The binder covers a mostly helical surface of large ribosomal subunit protein bL12 from Neisseria meningitidis serogroup B, where exposed valine and leucine side chains lie among lysines and an arginine.

Target sequence: AITKEDILEAVGSLTVMELNDLVKAFEEKFGVSAAAVAVAGPAGAGAADAEEKTEFDVVLASAGDQKVGVIKVVRAITGLGLKEAKDIVDGAPKTIKEGVSKAEAEDIQKQLEEAGAKVEIK

Starting minibinder, 93 residues: SPPPLPASAAADPKANKNGYVAVLVEYENAEVHFDADFIIPVSPKKRTFVMTRTVRARLKKGGKYRSYRVTVTLRASKDGKTYSPTAVVRRLN

Modelled complex:
């Protein structure tokens, strides 16, 4: 089988340590001991599973000492009014965006961290 | 002479190293919606700090402007280390 031979070729180029790591990653991905998938050549496989999430949540972990600056950024990101944005900032930790791209999440993180906040992307 | 009306305000809880507290005010009613920024000097000698500014806001209808006097009051906490804002507005025209 053409796919099987491609996999075998890739596995054959791995060191023993690399193969062992591959097998462990494979087992975690499928939740079972599925050695056949370990030959699949997962070096580039980031297959849209947990390793390659496409949607991210941005959590405001802490506002820091510059609350007004953080509130302004939250208002710009969310479009909310001052009262709602203040409530979010005062209620940290709080999720401020859900289901955004990695690039968008990182941009939001950068803006908030520049304003003095602590931010987590999940 | 209408009474002052409450506005939304948020402030940094502590003064910065130069002795200022940043405050953001937002006011909205059926006719206007505006923001105002304040940088208010504070000191340990006083527990209440007041700053007033005039804001011109464009009416939502008609394109004319309305002037508001915006007054922010900061009050220091009992221990003097944090500050809480209140804000009121008064229509001028």
């Amino acid at each position: 089988a053409i796919t099987k031979e491609d996999i075998l070729e890739a596995v054959g180029s791995l060191t023993v340590m690399e193969l062992n790591d591959l097998v462990k990653a494979f087992e975690e991905k499928f939740g079972v001991s599925a050695a056949a998938v370990a030959v699949a050549g997962p070096a580039g496989a980031g297959a849209a599973d947990a390793e390659e999430k496409t949607e991210f949540d941005v959590v405001l972990a802490s506002a820091g000492d510059q609350k007004v600056g953080v509130i302004k950024v939250v208002r710009a990101i969310t479009g909310l009014g001052l009262k709602e944005a203040k409530d979010i900032v005062d209620g940290a930790p709080k999720t401020i965006k859900e289901g955004v791209s990695k690039a968008e999440a990182e941009d939001i993180q950068k803006q908030l961290e520049e304003a003095g906040a602590k931010v987590e992307i999940k | 002479s209408p009474p002052p009306l409450p506005a939304s305000a948020a402030a940094d809880p502590k003064a910065n190293k130069n002795g200022y507290v940043a405050v953001l005010v937002e006011y909205e009613n059926a006719e206007v919606h505006f923001d105002a920024d304040f940088i208010i000097p504070v000191s340990p000698k006083k527990r209440t700090f007041v700053m007033t500014r005039t804001v011109r806001a464009r009416l939502k209808k008609g394109g004319k402007y309305r002037s508001y006097r915006v007054t922010v009051t900061l009050r220091a906490s009992k221990d003097g280390k944090t500050y809480s804002p209140t804000a009121v507005v008064r229509r001028l025209n």

The binder's first strand rests Ser8 on target Leu82 and Ala10 on target Lys86, and the following loop presents Asp12. Its second strand contributes Ala22, Leu24 and Glu26, and its third Asp35 and Asp37. All structures and binding effects here are computed, and experiments might show something different. Each round modifies the incumbent, the best design so far.

## Round 1: Ala10 and Asp35

Tryptophan in place of Ala10, with glutamine in place of Asp35, is expected to reduce affinity sharply. Ala10 sits against target Lys86 and Asp35 forms a salt bridge with target Arg75, whereas the variant cannot be placed reliably. The indole may be too bulky and the lost charge may add to the cost, but their effects are not separated.

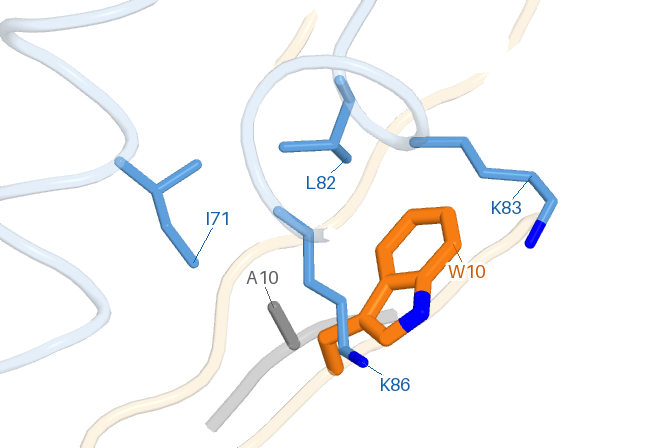
Tryptophan in place of Ala10 near target Ile71, Leu82, Lys83 and Lys86, with the old side chain gray, the new one orange and target residues blue. Dashes in these pictures mark polar contacts in a single prediction; the text follows the consensus of the predictions, so the two can differ.

## Round 2: Leu24

With tryptophan in place of Leu24, predicted affinity is far lower. The leucine nestles against target Lys72 and Leu82, and with tryptophan no dependable binding mode emerges. Probably this central space suits an aliphatic chain but cannot take a broad, rigid ring.

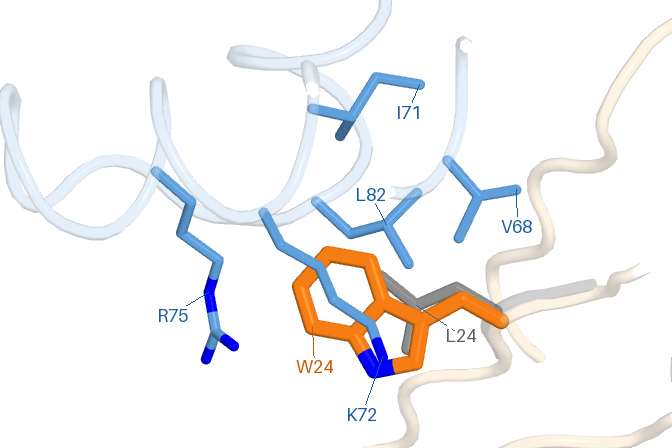
Tryptophan in place of Leu24, with target Val68, Lys72, Arg75 and Leu82.

## Round 3: Asp35

Asparagine in place of Asp35 is predicted to be neutral. The salt bridge to target Arg75 becomes a hydrogen bond, which suggests that a polar partner of this size suffices without the charge. The incumbent keeps its aspartate.

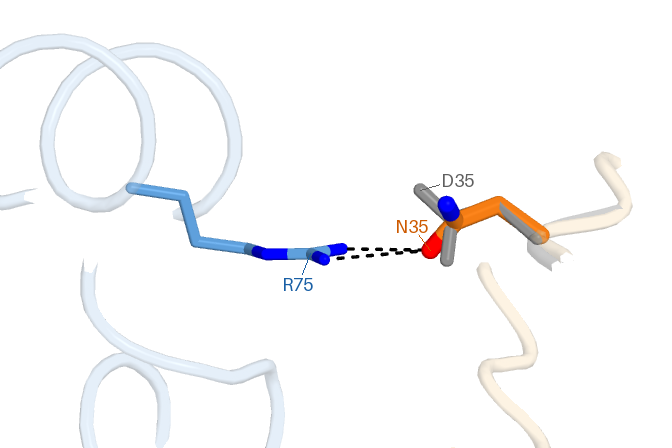
Asparagine in place of Asp35, beside target Arg75.

## Round 4: Val23 and Val25

Methionine in place of Val23 and tryptophan in place of Val25 come out far behind in the prediction. The valines only graze target Val68 and Leu82, respectively, yet the variant's position on the target is uncertain. Larger side chains might distort the strand that carries binder Leu24 and Glu26.

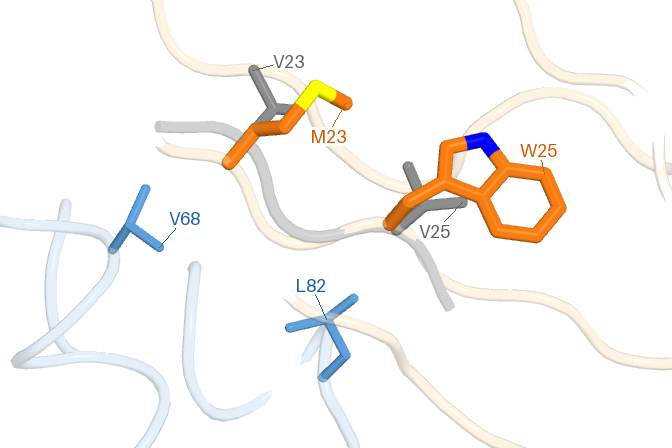
Methionine in place of Val23 and tryptophan in place of Val25, with target Val68 and Leu82.

## Round 5: Asp37

Phenylalanine in place of Asp37 is predicted to be strongly deleterious. The aspartate pairs with target Lys72, and the variant yields no trustworthy complex. A phenyl ring cannot make that salt bridge, although its bulk could matter as much as the missing charge.

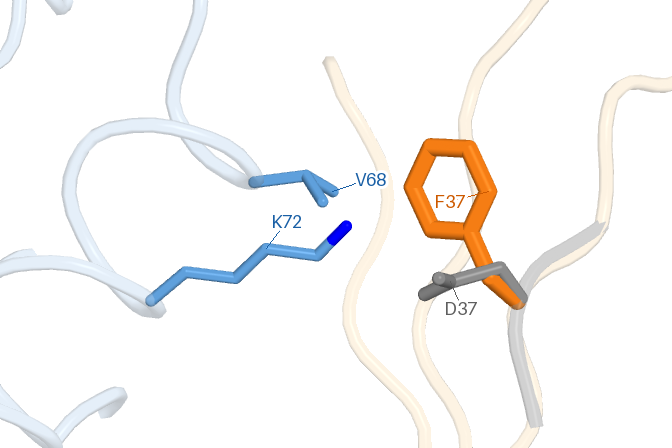
Phenylalanine in place of Asp37, laid onto the earlier design's pose near target Val68 and Lys72.

## Round 6: Ala22 and Ile39

Proline in place of Ala22, together with leucine in place of Ile39, is expected to enhance affinity. Ala22 leans on target Val68, which the proline only brushes, and position 39 makes no lasting contact before or after. The contacts do not explain the gain, though either replacement might settle the binder's own structure. Both enter the incumbent.

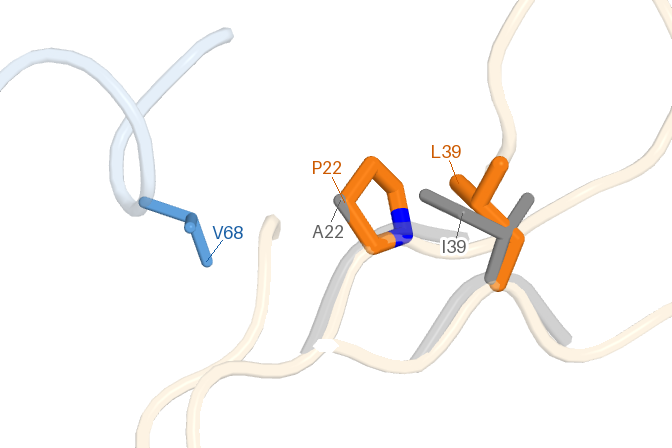
Proline in place of Ala22 and leucine in place of Ile39, with target Val68.

## Round 7: Ser8

Predicted affinity is higher with valine in place of Ser8. Serine touches target Leu82, while valine reaches Lys83 as well. Its methyl groups plausibly match the leucine and the lysine's hydrocarbon stem better than a hydroxyl does. Val8 is carried forward.

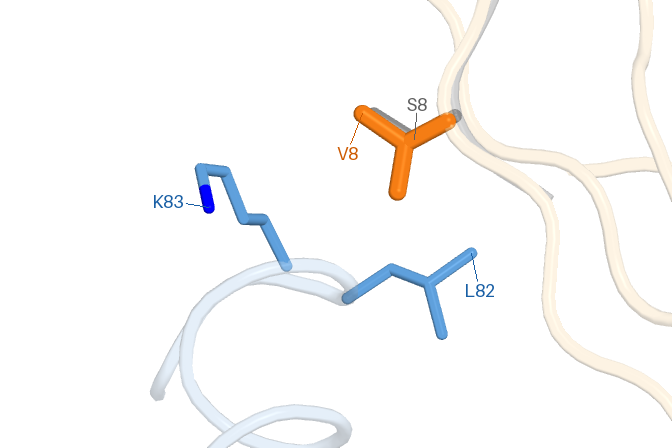
Valine in place of Ser8, beside target Leu82 and Lys83.

## Round 8: Val25

Alanine in place of Val25 leaves predicted affinity essentially unchanged. Either residue only skims target Leu82, so the valine's extra carbons seem to add little. The incumbent retains Val25.

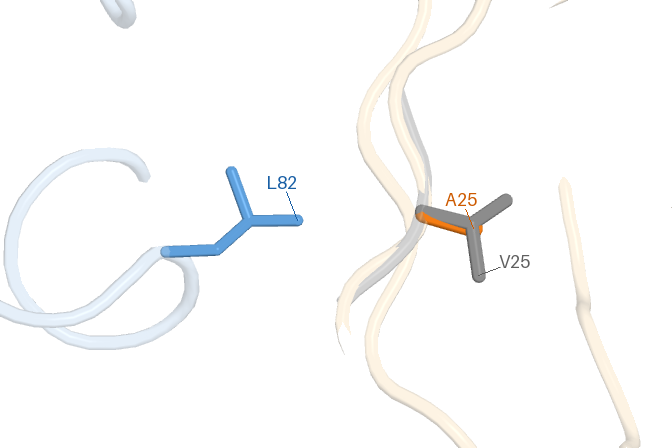
Alanine in place of Val25, near target Leu82.

## Round 9: Ala9 and Glu26

Tryptophan in place of Ala9 and phenylalanine in place of Glu26 are expected to reduce affinity greatly. Ala9 has only glancing contact with target Leu82 and Lys86. Glu26, however, forms a salt bridge with target Arg75, lies against Gly81 and Leu82, and hydrogen bonds to the Leu82 backbone. The variant has no well-defined placement. Phenylalanine cannot supply those polar interactions, a likely cause, though the tryptophan may contribute.

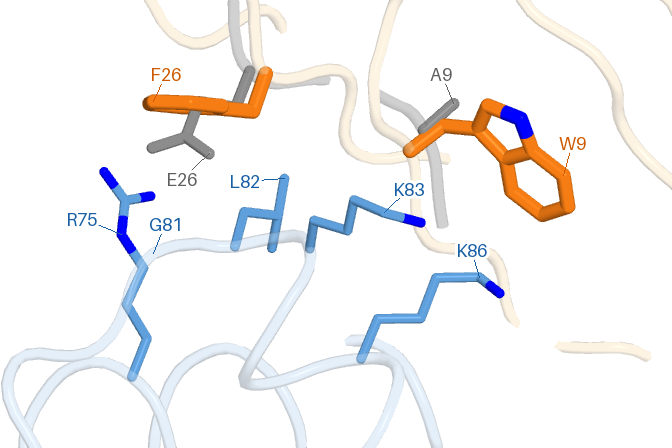
Phenylalanine in place of Glu26 and tryptophan in place of Ala9, with target Arg75, Gly81, Leu82 and Lys86.

## Round 10: Ala15 and Ala76

The variant with proline in place of Ala15 and leucine in place of Ala76 comes out ahead in the prediction. Neither position holds onto the target before or after, so the contacts offer no explanation. Proline may stiffen the loop carrying binder Asp12, or leucine may stabilize the fifth strand. Both are kept.

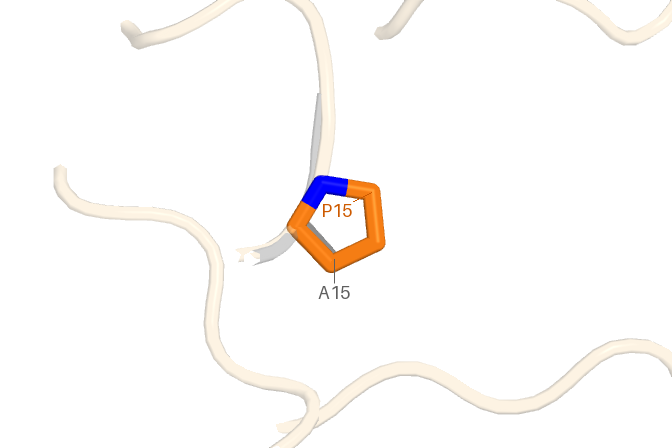
Proline in place of Ala15, with no target residue near enough to draw.

## Round 11: Ala11 and Asp12

With lysine in place of Ala11 and glutamate in place of Asp12, predicted affinity is much lower. Ala11 scarcely meets target Lys67 and Val68, but Asp12 hydrogen bonds to their backbone and sits against Gln66 and Val68. How the variant would dock is unresolved. Glutamate may be too long for that backbone geometry, or the new lysine may be unwelcome near target Lys67.

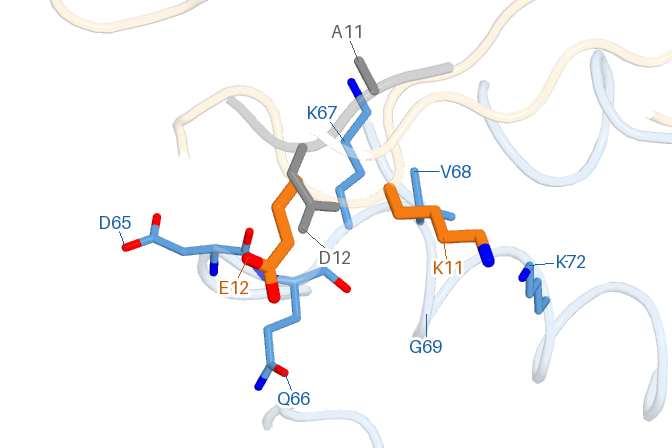
Glutamate in place of Asp12 and lysine in place of Ala11, laid onto the earlier design's pose near target Gln66, Lys67 and Val68.

## Round 12: Leu24 and Glu26

Isoleucine in place of Leu24, with aspartate in place of Glu26, is predicted to be deleterious. Isoleucine keeps target Lys72 and Leu82 and adds Val68. Aspartate still pairs with target Arg75 and touches Leu82, but loses Gly81 and the backbone hydrogen bond. The acid's shorter reach is a plausible cause, although isoleucine's different branching cannot be excluded.

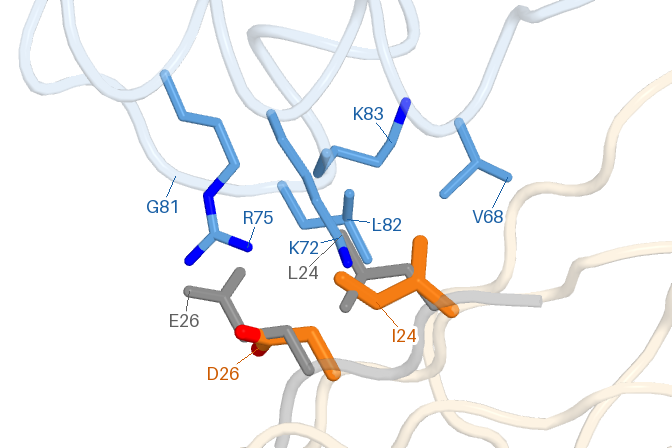
Isoleucine in place of Leu24 and aspartate in place of Glu26, with target Val68, Lys72, Arg75, Gly81 and Leu82.

## Round 13: Ala11 and Glu26

Leucine in place of Ala11 and lysine in place of Glu26 fall far behind in the prediction. No credible complex emerges. Ala11 is peripheral, whereas lysine at 26 removes the carboxylate that engages target Arg75 and the Leu82 backbone. Repulsion from the arginine seems likely, though the leucine is not tested alone.

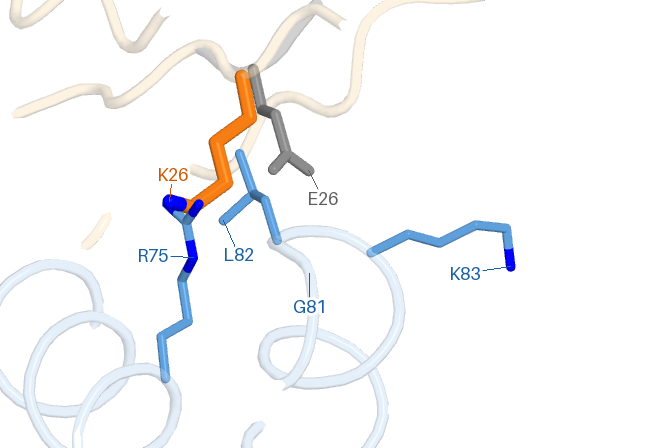
Lysine in place of Glu26, laid onto the earlier design's pose near target Arg75, Gly81 and Leu82.

## Round 14: Val8 and Leu24

Glutamate in place of Val8 and methionine in place of Leu24 are together predicted to be neutral. Glutamate preserves the packing against target Leu82 and Lys83, while methionine keeps Lys72 and Leu82 and also reaches Arg75. Flexible chains appear tolerable at both sites, unless opposing effects cancel. The incumbent stays as it is.

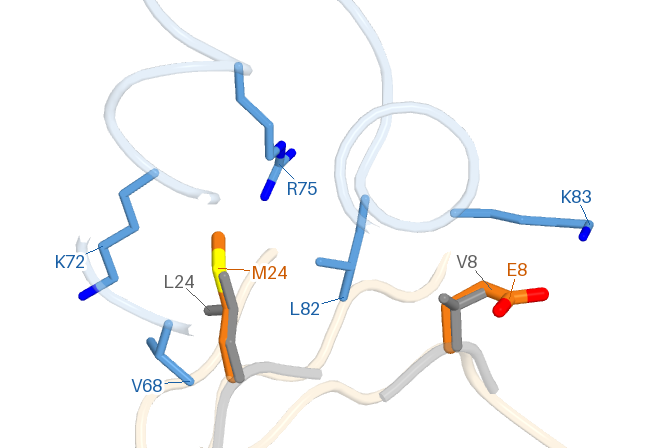
Methionine in place of Leu24 and glutamate in place of Val8, with target Lys72, Arg75, Leu82 and Lys83.

## Round 15: Val25 and Glu26

Leucine in place of Val25, with threonine in place of Glu26, is expected to reduce affinity severely. Position 25 still only grazes target Leu82. Threonine touches Leu82 too, but the Arg75 salt bridge, the Gly81 contact and the backbone hydrogen bond all disappear. This points toward position 26 without isolating it.

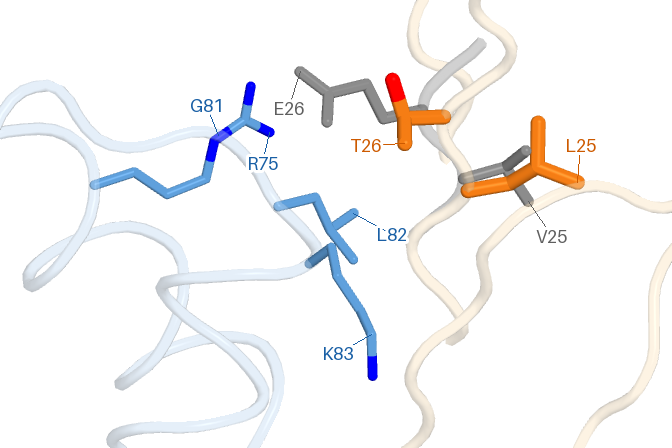
Threonine in place of Glu26 and leucine in place of Val25, with target Arg75, Gly81 and Leu82.

## Round 16: Ser67

Asparagine in place of binder Ser67 comes out about level in the prediction. Neither side chain engages the target persistently from this fifth-strand site, and the serine stays.

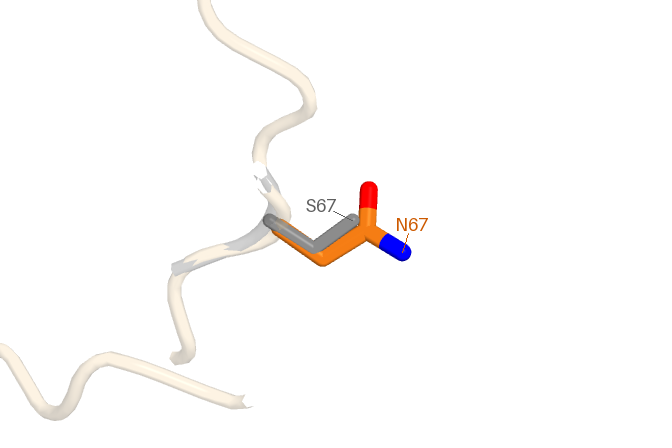
Asparagine in place of Ser67, with no target residue close enough to show.

## What the target wants

The best design is the incumbent from round 10, carrying Val8, Pro15, Pro22, Leu39 and Leu76, and its predicted affinity is far higher than the starting design's. Its confidently modelled interface preserves the original polar contacts, with binder Pro13 resting on target Asp65 and Pro22 now settled against target Val68.

Final sequence: SPPPLPAVAAADPKPNKNGYVPVLVEYENAEVHFDADFLIPVSPKKRTFVMTRTVRARLKKGGKYRSYRVTVTLRLSKDGKTYSPTAVVRRLN

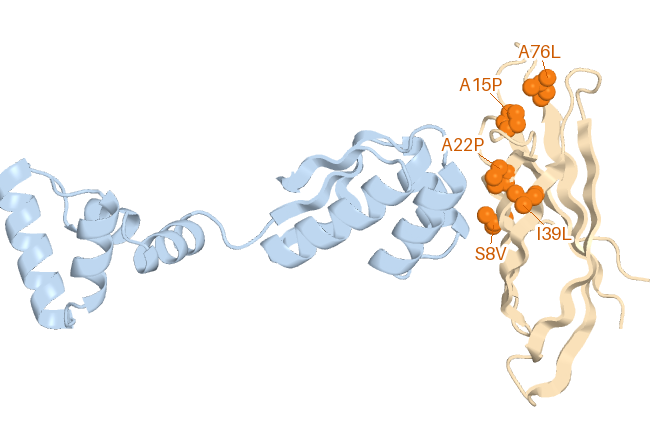
The final complex, with the target pale blue, the binder pale orange and side chains that differ from the start as orange spheres.

The predictions favor a compact aliphatic center edged with acids. On the binder, that means leucine or perhaps methionine at 24 and valine over serine at 8, both against target Leu82. Glutamate at 26 spans target Arg75 and the Leu82 backbone, and every variant lacking it falls behind, though each carries a second replacement. Aspartate is favored at 37 for target Lys72, and probably at 12 for the backbone of target Lys67 and Val68, while position 35 accepts aspartate or asparagine.

The prolines at 15 and 22 are worth keeping with their accompanying leucines, even though contacts do not explain their predicted benefit. The predictions argue against aromatic bulk at 24 and 37 and, less directly, against enlarging positions 9 to 11, 23 and 25 or putting a shorter, neutral or positive side chain at 26.